Designing a minibinder against a bacterial response regulator domain

A largely helical surface that mixes leucine, valine and isoleucine with polar and charged side chains poses a double problem. A binder must cover the hydrocarbon while leaving the neighbouring polar groups either water or new partners. The site considered here, on a response regulatory domain-containing protein from Bacteroidota, was of this kind.

Target sequence: MSNKDILVIDDSNTNLVLLESLFKSNGYRVSSSTNGREGLESVSKNIPDLIYLDLKMPEVDGFDFIKELRKNKDYKDIPVVILSAISDRETIIRSIELGVVEYLTKPLDIEKIIQLTKNILSR

Starting binder, 91 residues: DEFLDLAYWLVEILAVPDRKERFRLLDELEDRLDELERKYGPMMTADQKALYDFMAATAKFVKENNPDAKTLEEFAAYARMLIDWYKKHNQ

The predicted pose of the binder on its target:
Amino acid sequence: MSNKDILVIDDSNTNLVLLESLFKSNGYRVSSSTNGREGLESVSKNIPDLIYLDLKMPEVDGFDFIKELRKNKDYKDIPVVILSAISDRETIIRSIELGVVEYLTKPLDIEKIIQLTKNILSR
Amino acid sequence: DEFLDLAYWLVEILAVPDRKERFRLLDELEDRLDELERKYGPMMTADQKALYDFMAATAKFVKENNPDAKTLEEFAAYARMLIDWYKKHNQ
């Protein structure tokens, strides 16, 4: 089992089930949250090595989550990958300006997610 | 391939409209998954474990939450995506 922790934040339980299964089978420890508030609480309990984040969530959207994360010096360097159905150029550019590592558009690409995760966590 | 057979069966189960029959079939699927765990255990490949874990988690979620038809269809779509991925790597 890897000593790397991945946090997945997505309001879709089907996405959480899929991503948890993929990451666990590849040896990562995985935590999941269905909204940004729970995601921030999860980070405070255990600082993850990587966050996969959906932008469209109820209450606290993904941009608000990133901004809150970056306020805390202990969390500001945690790599964040966005996984979203939103594919417009302006949203992607805004995400990059907030310092996310990668922006992946849905539909999910299993090979790409596994390879990207290995690349980020091998650094 | 026992893992593929069960994954295809999960897709069929998720399309069953009657909740009681769907839950009964999920119980049977879980029994078959337990048999796979006993047979392979730590010898599962990462790809087999991905299918196994997804099927087990889906069955558990559906039984505990009785999700709507849209959610069931989404699980089925993800099962089919995982099946296609598995076949590409293991066929």

All structures and binding effects came from computed models of the complex, and none was measured. The binder met the target through its third and fourth helices. Each trial swapped one or two binder residues in the working design, the best sequence up to that point.

1. The first trial combined F to L at position 54 with M to R at position 81. F54, on helix 3, lay against target V17 and L18, with a backbone hydrogen bond to S21; M81, on helix 4, covered target L108 and I110. Predicted affinity fell sharply, and no reliable complex emerged. Charge beside hydrocarbon and a lost ring could both have contributed.

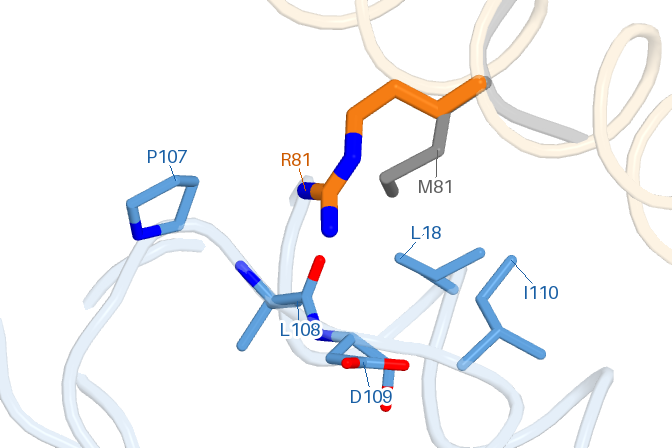
M to R at position 81, overlaid on the earlier pose near target L108 and I110, with the old side chain gray, the new orange and target residues blue. Here and below, any dashes link polar atoms that lie close in one sampled model; the text goes by what most predictions agree on, which may be fewer bonds.

2. F to Y at position 54, over target V17 and L18, accompanied E to D at position 74, where the helix 4 glutamate hydrogen-bonded to target T14. Predicted affinity decreased. Tyrosine kept the phenylalanine's contacts, and binder H89 gained packing against target E111. The aspartate still touched T14 but lost the hydrogen bond, probably through its shorter reach.

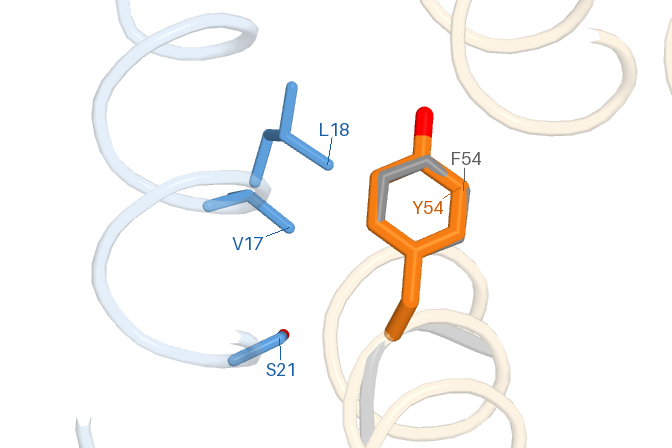
F to Y at position 54, with target V17, L18 and S21.

3. Helix 4 received Y to Q at position 78 and W to A at position 85. Y78 touched target T14, N15, L18 and L108, hydrogen-bonding to N15, while W85 covered target I110 and I114. The pair was predicted to be very damaging. Glutamine bonded to N15 and the T14 backbone but lost L108. Alanine only grazed the target, and binder H89 lost its hydrogen bond to target E111. Reduced nonpolar burial was a likely cause.

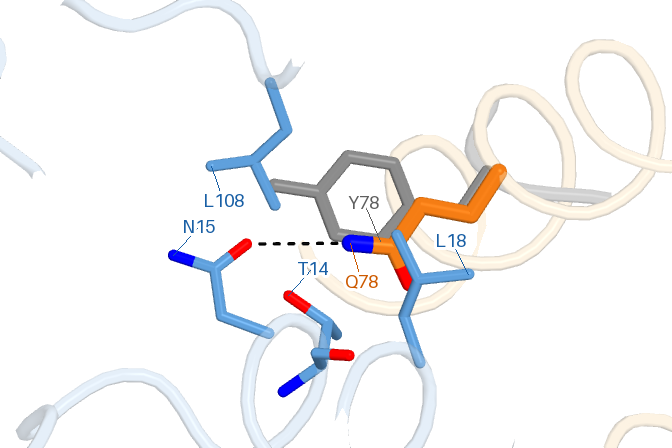
Y to Q at position 78, with target T14, N15, L18 and L108.

4. F to D at position 61 was paired with L to A at position 82. The phenylalanine rested on target N13, and the leucine on target L18 and I110. Predicted affinity was far lower, and the binder could not be placed with confidence. Removing a hydrophobic side chain from each helix probably undermined the interface.

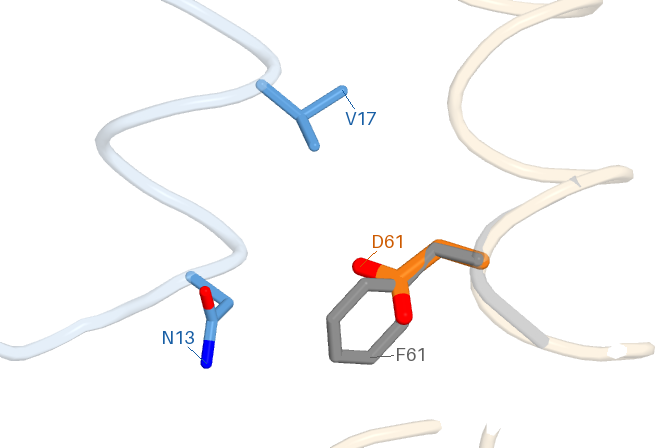
F to D at position 61, overlaid on the earlier pose near target N13 and V17.

5. A to Y at position 57 changed a helix 3 residue that only brushed target V17. Predicted affinity fell steeply. The tyrosine lay against V17 and hydrogen-bonded to target K24, gains that did not explain the result. There may have been too little room for a ring.

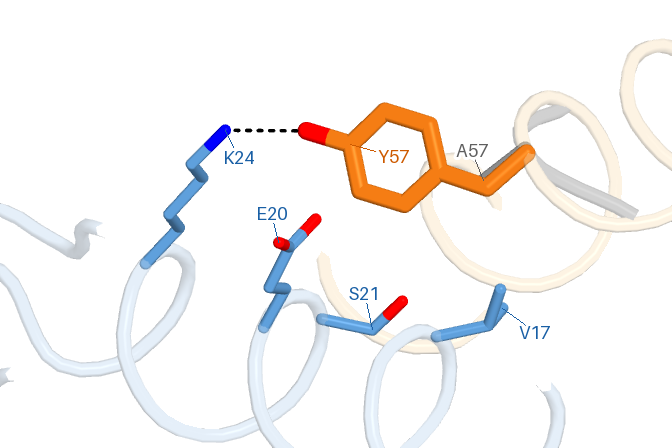
A to Y at position 57, with target V17, E20, S21 and K24.

6. F to L at position 75 replaced a helix 4 ring spanning target T14 and V17. Predicted affinity decreased greatly. Leucine reached only T14, suggesting that hydrophobicity was insufficient without the size to cover V17.

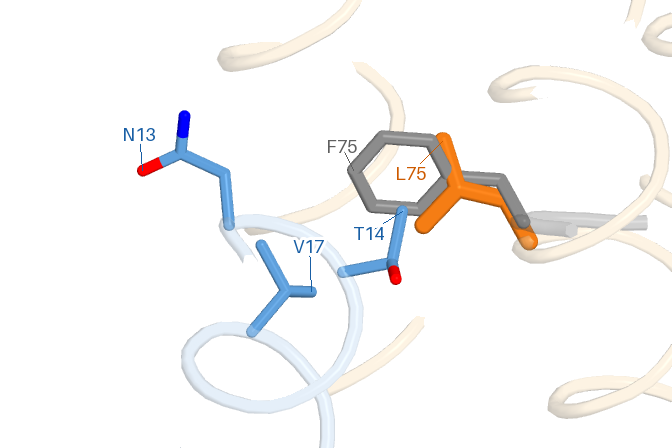
F to L at position 75, with target N13, T14 and V17.

7. M to E at position 81 altered the side chain lying across target L108 and I110. Predicted affinity was lower. Glutamate kept only a faint contact with I110, presumably because a carboxylate prefers water to a nonpolar patch.

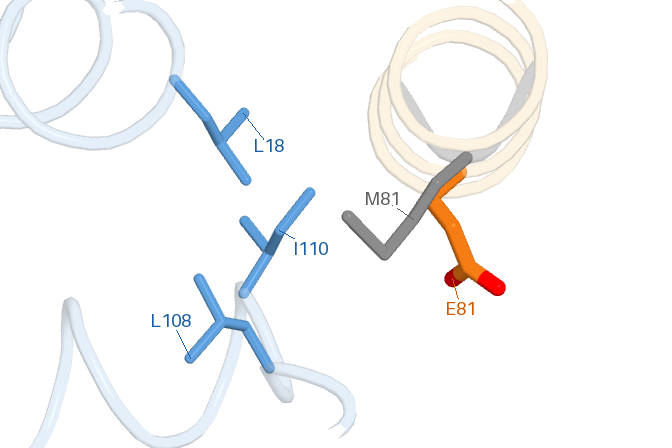
M to E at position 81, with target L18, L108 and I110.

8. F to Y at position 54, against target V17 and L18, returned alongside T to Q at position 71, where threonine skimmed target T14. Predicted affinity fell. The contacts were unchanged and offered no explanation. Since trial 2 shared the tyrosine, burial of its hydroxyl was a possible cost, though neither trial isolated it.

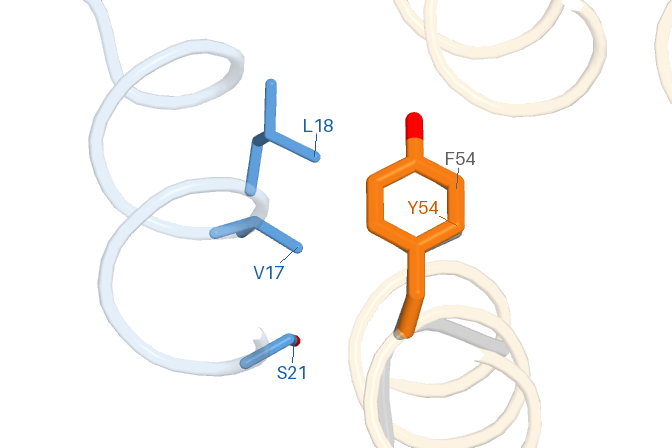
F to Y at position 54, beside target V17, L18 and S21.

9. F to K at position 54 exchanged the ring over target V17 and L18 for a flexible, charged chain. This swap was predicted to be severely damaging. No dependable binding arrangement was found, plausibly because those nonpolar residues could not compensate for stripping water from the lysine.

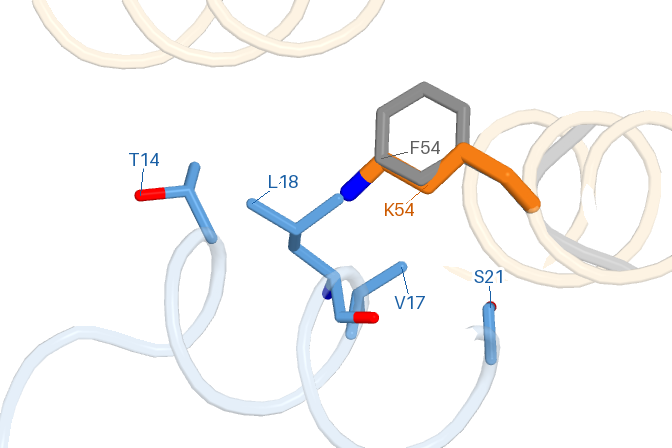
F to K at position 54, overlaid on the earlier pose near target T14, V17, L18 and S21.

10. A to L at position 46, at the fringe of target S25, came with Y to F at position 78, where tyrosine bonded to target N15 and reached L108. Predicted affinity was much lower. The leucine remained peripheral, while phenylalanine touched target T14, N15 and L18 but lost the hydrogen bond and L108. Position 78 may have needed a polar group, although the leucine could also have been responsible.

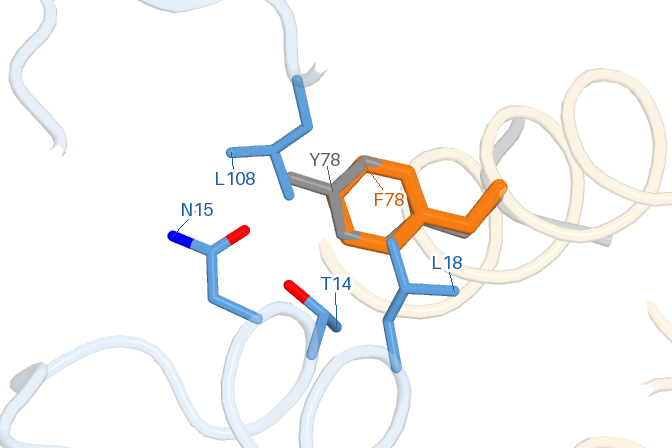
Y to F at position 78, with target T14, N15, L18 and L108.

11. F to A at position 54 left a methyl group where the ring had met target V17 and L18. Predicted affinity decreased sharply, and the model gave no trustworthy complex. Alanine retained the backbone groups needed to bond to target S21, so the loss pointed to side-chain packing.

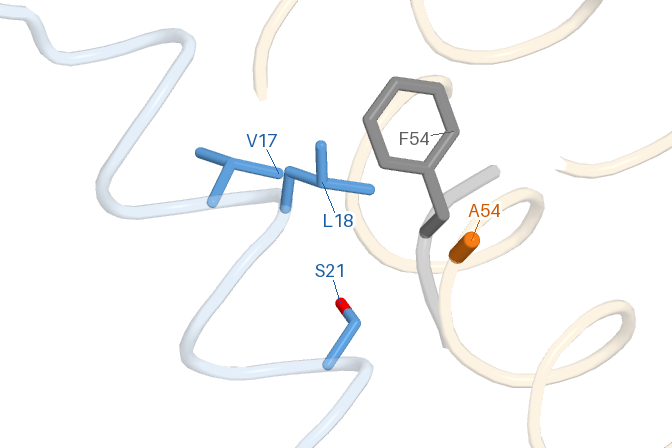
F to A at position 54, with target V17, L18 and S21.

12. Adjacent residues changed through D to E at position 53, which touched target S21, and F to L at position 54, over target V17 and L18. Predicted affinity fell. Both positions kept their contacts, but binder L82 lost target L18, perhaps through altered packing nearby. The milder decline than in trial 1 suggested that the arginine had added to the damage there.

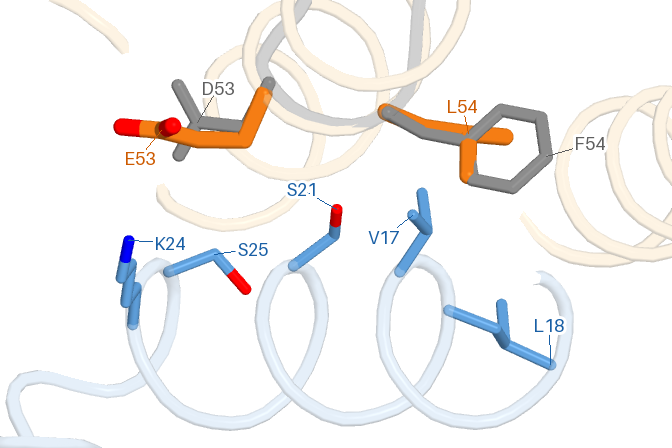
F to L at position 54 and D to E at position 53, with target V17, L18, S21, K24 and S25.

13. Y to N at position 78 was combined with H to R at position 89. The tyrosine contacted target T14, N15, L18 and L108, and the histidine hydrogen-bonded to target E111. Predicted affinity rose, and both swaps entered the working design. Asparagine gave up N15 and L108 but kept L18 and bonded to the T14 backbone, while arginine formed a salt bridge with E111. These polar interactions probably outweighed the lost ring, though neither swap could be credited alone.

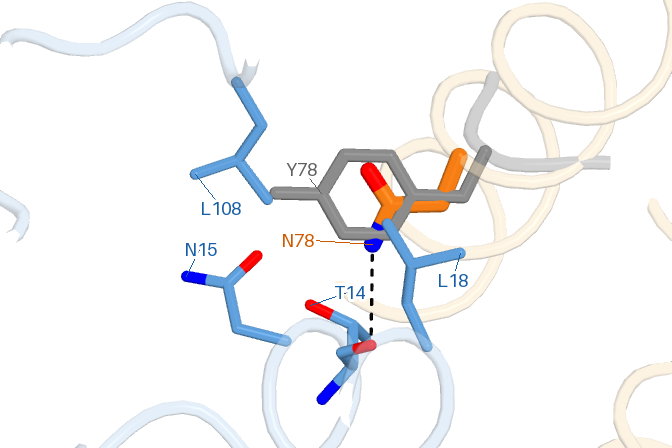
Y to N at position 78, with target T14, N15, L18 and L108.

14. A to H at position 50 accompanied L to M at position 82. The alanine lightly touched target S21, L22 and S25, and the leucine now met target L18, L22 and I110. Together they were predicted to be damaging. Histidine contacted L22 and S25 and bonded to target N26, while methionine lost L22. Binder D53 gained a hydrogen bond to target S25 and binder F61 reached target V17, but binder K49, D53 and F54 lost packing against target S25, S21 and V17, respectively. The bulkier histidine may have displaced helix 3.

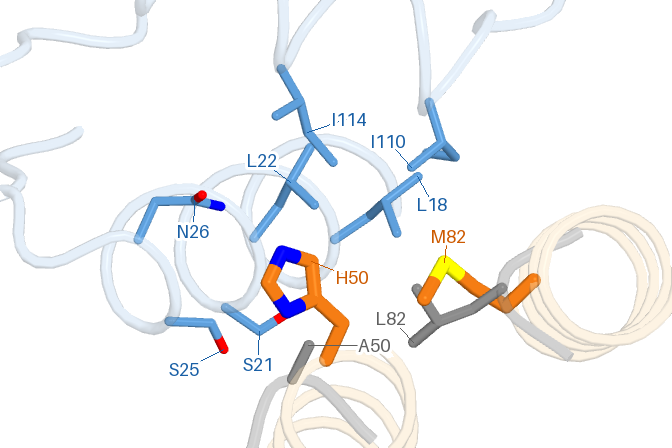
A to H at position 50 and L to M at position 82, with target L18, L22, S25, N26 and I110.

15. F to L at position 61 shortened the helix 3 side chain resting on target N13. Predicted affinity decreased. Leucine still met N13 and binder A57 settled against target V17, but binder E74 lost its hydrogen bond to target T14. The ring may have helped to seat this end of the interface.

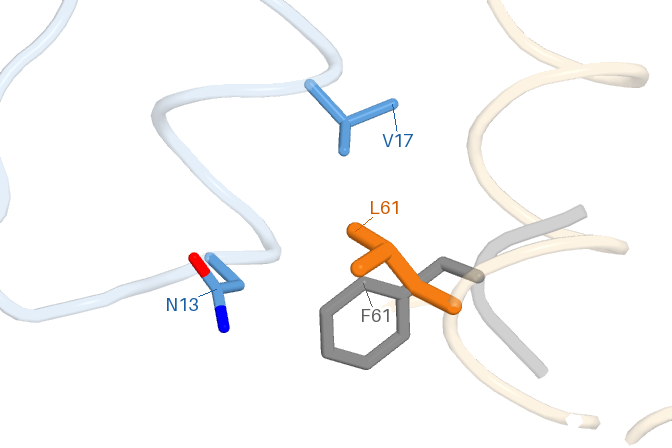
F to L at position 61, with target N13 and V17.

16. D to F at position 53 put an aromatic ring where aspartate had touched target S21. Predicted affinity increased, and the swap joined the working design. Phenylalanine extended across target S21, K24 and S25. It probably buried more surface, including the hydrocarbon part of the lysine, without the cost of desolvating a carboxylate.

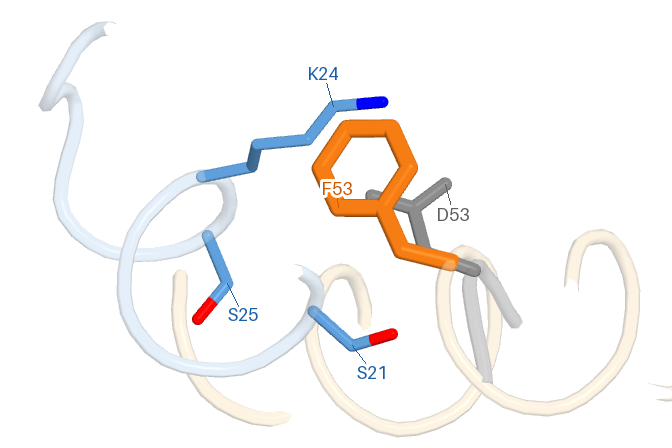
D to F at position 53, with target S21, K24 and S25.

17. F to Y at position 53, over target S21, K24 and S25, was tried with N to T at position 78, where asparagine touched target L18 and bonded to the T14 backbone. The pair was predicted to be tolerated, with little change, and the working design stayed as it was. Tyrosine kept the ring's contacts. Threonine lay against T14 and L18 without the backbone bond, and binder E74 also lost its bond to target T14. Neither bond therefore seemed indispensable here.

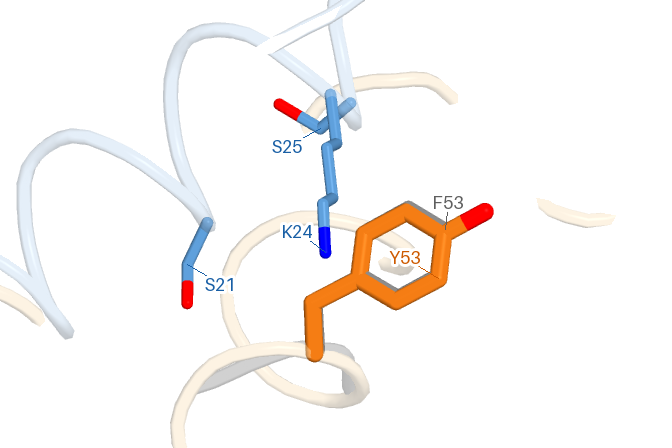
F to Y at position 53, with target S21, K24 and S25.

18. A to L at position 46, near target S25, was paired with N to D at position 78, beside target T14 and L18. Predicted affinity fell sharply, leaving no credible model of the complex. Aspartate would have brought charge near L18 and lacked the amide's hydrogen-bond donor. However, the leucine also appeared in the steep decline of trial 10, so the cause remained uncertain.

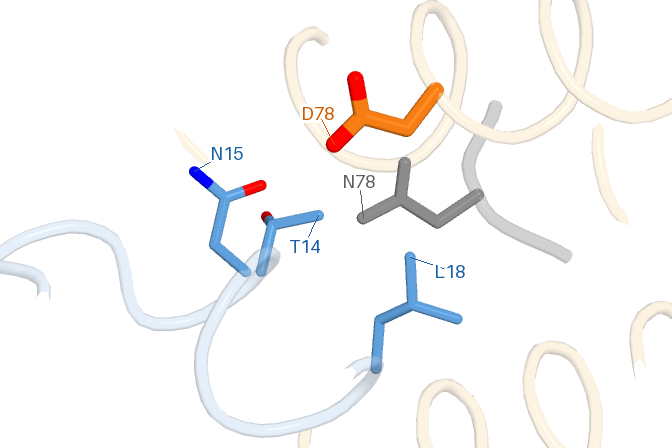
N to D at position 78, with target T14, N15 and L18.

The best design came from trial 16 and carried D to F at position 53, Y to N at position 78 and H to R at position 89. Its predicted affinity was far higher than that of the starting binder, and its interface was modelled with confidence.

Final sequence: DEFLDLAYWLVEILAVPDRKERFRLLDELEDRLDELERKYGPMMTADQKALYFFMAATAKFVKENNPDAKTLEEFAANARMLIDWYKKRNQ

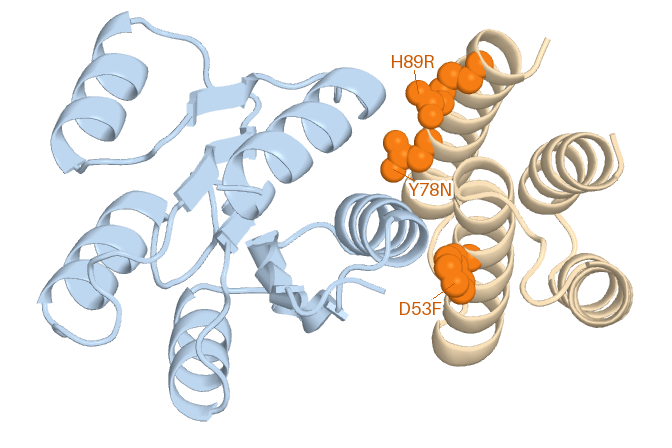
The final complex, with the target pale blue, the binder pale orange and side chains that differ from the start as orange spheres.

The predictions favored a hydrophobic core, with binder F54 and F75 covering target V17, and binder M81, L82 and W85 spread over target L18, L108, I110 and I114. Along helix 3 they preferred phenylalanine at positions 54 and 61, an aromatic ring at 53 and a small residue at 57. The favored polar arrangement placed binder E74 and a small, neutral, polar residue at 78 beside target T14, with binder R89 opposite target E111, although that evidence came from paired swaps. The models argued against charge at 54 or 81, smaller side chains at 54, 61 or 75, and bulk at 57. Less certainly, they also disfavored alanine at 82 or 85, aspartate at 78 and larger residues at 46 or 50.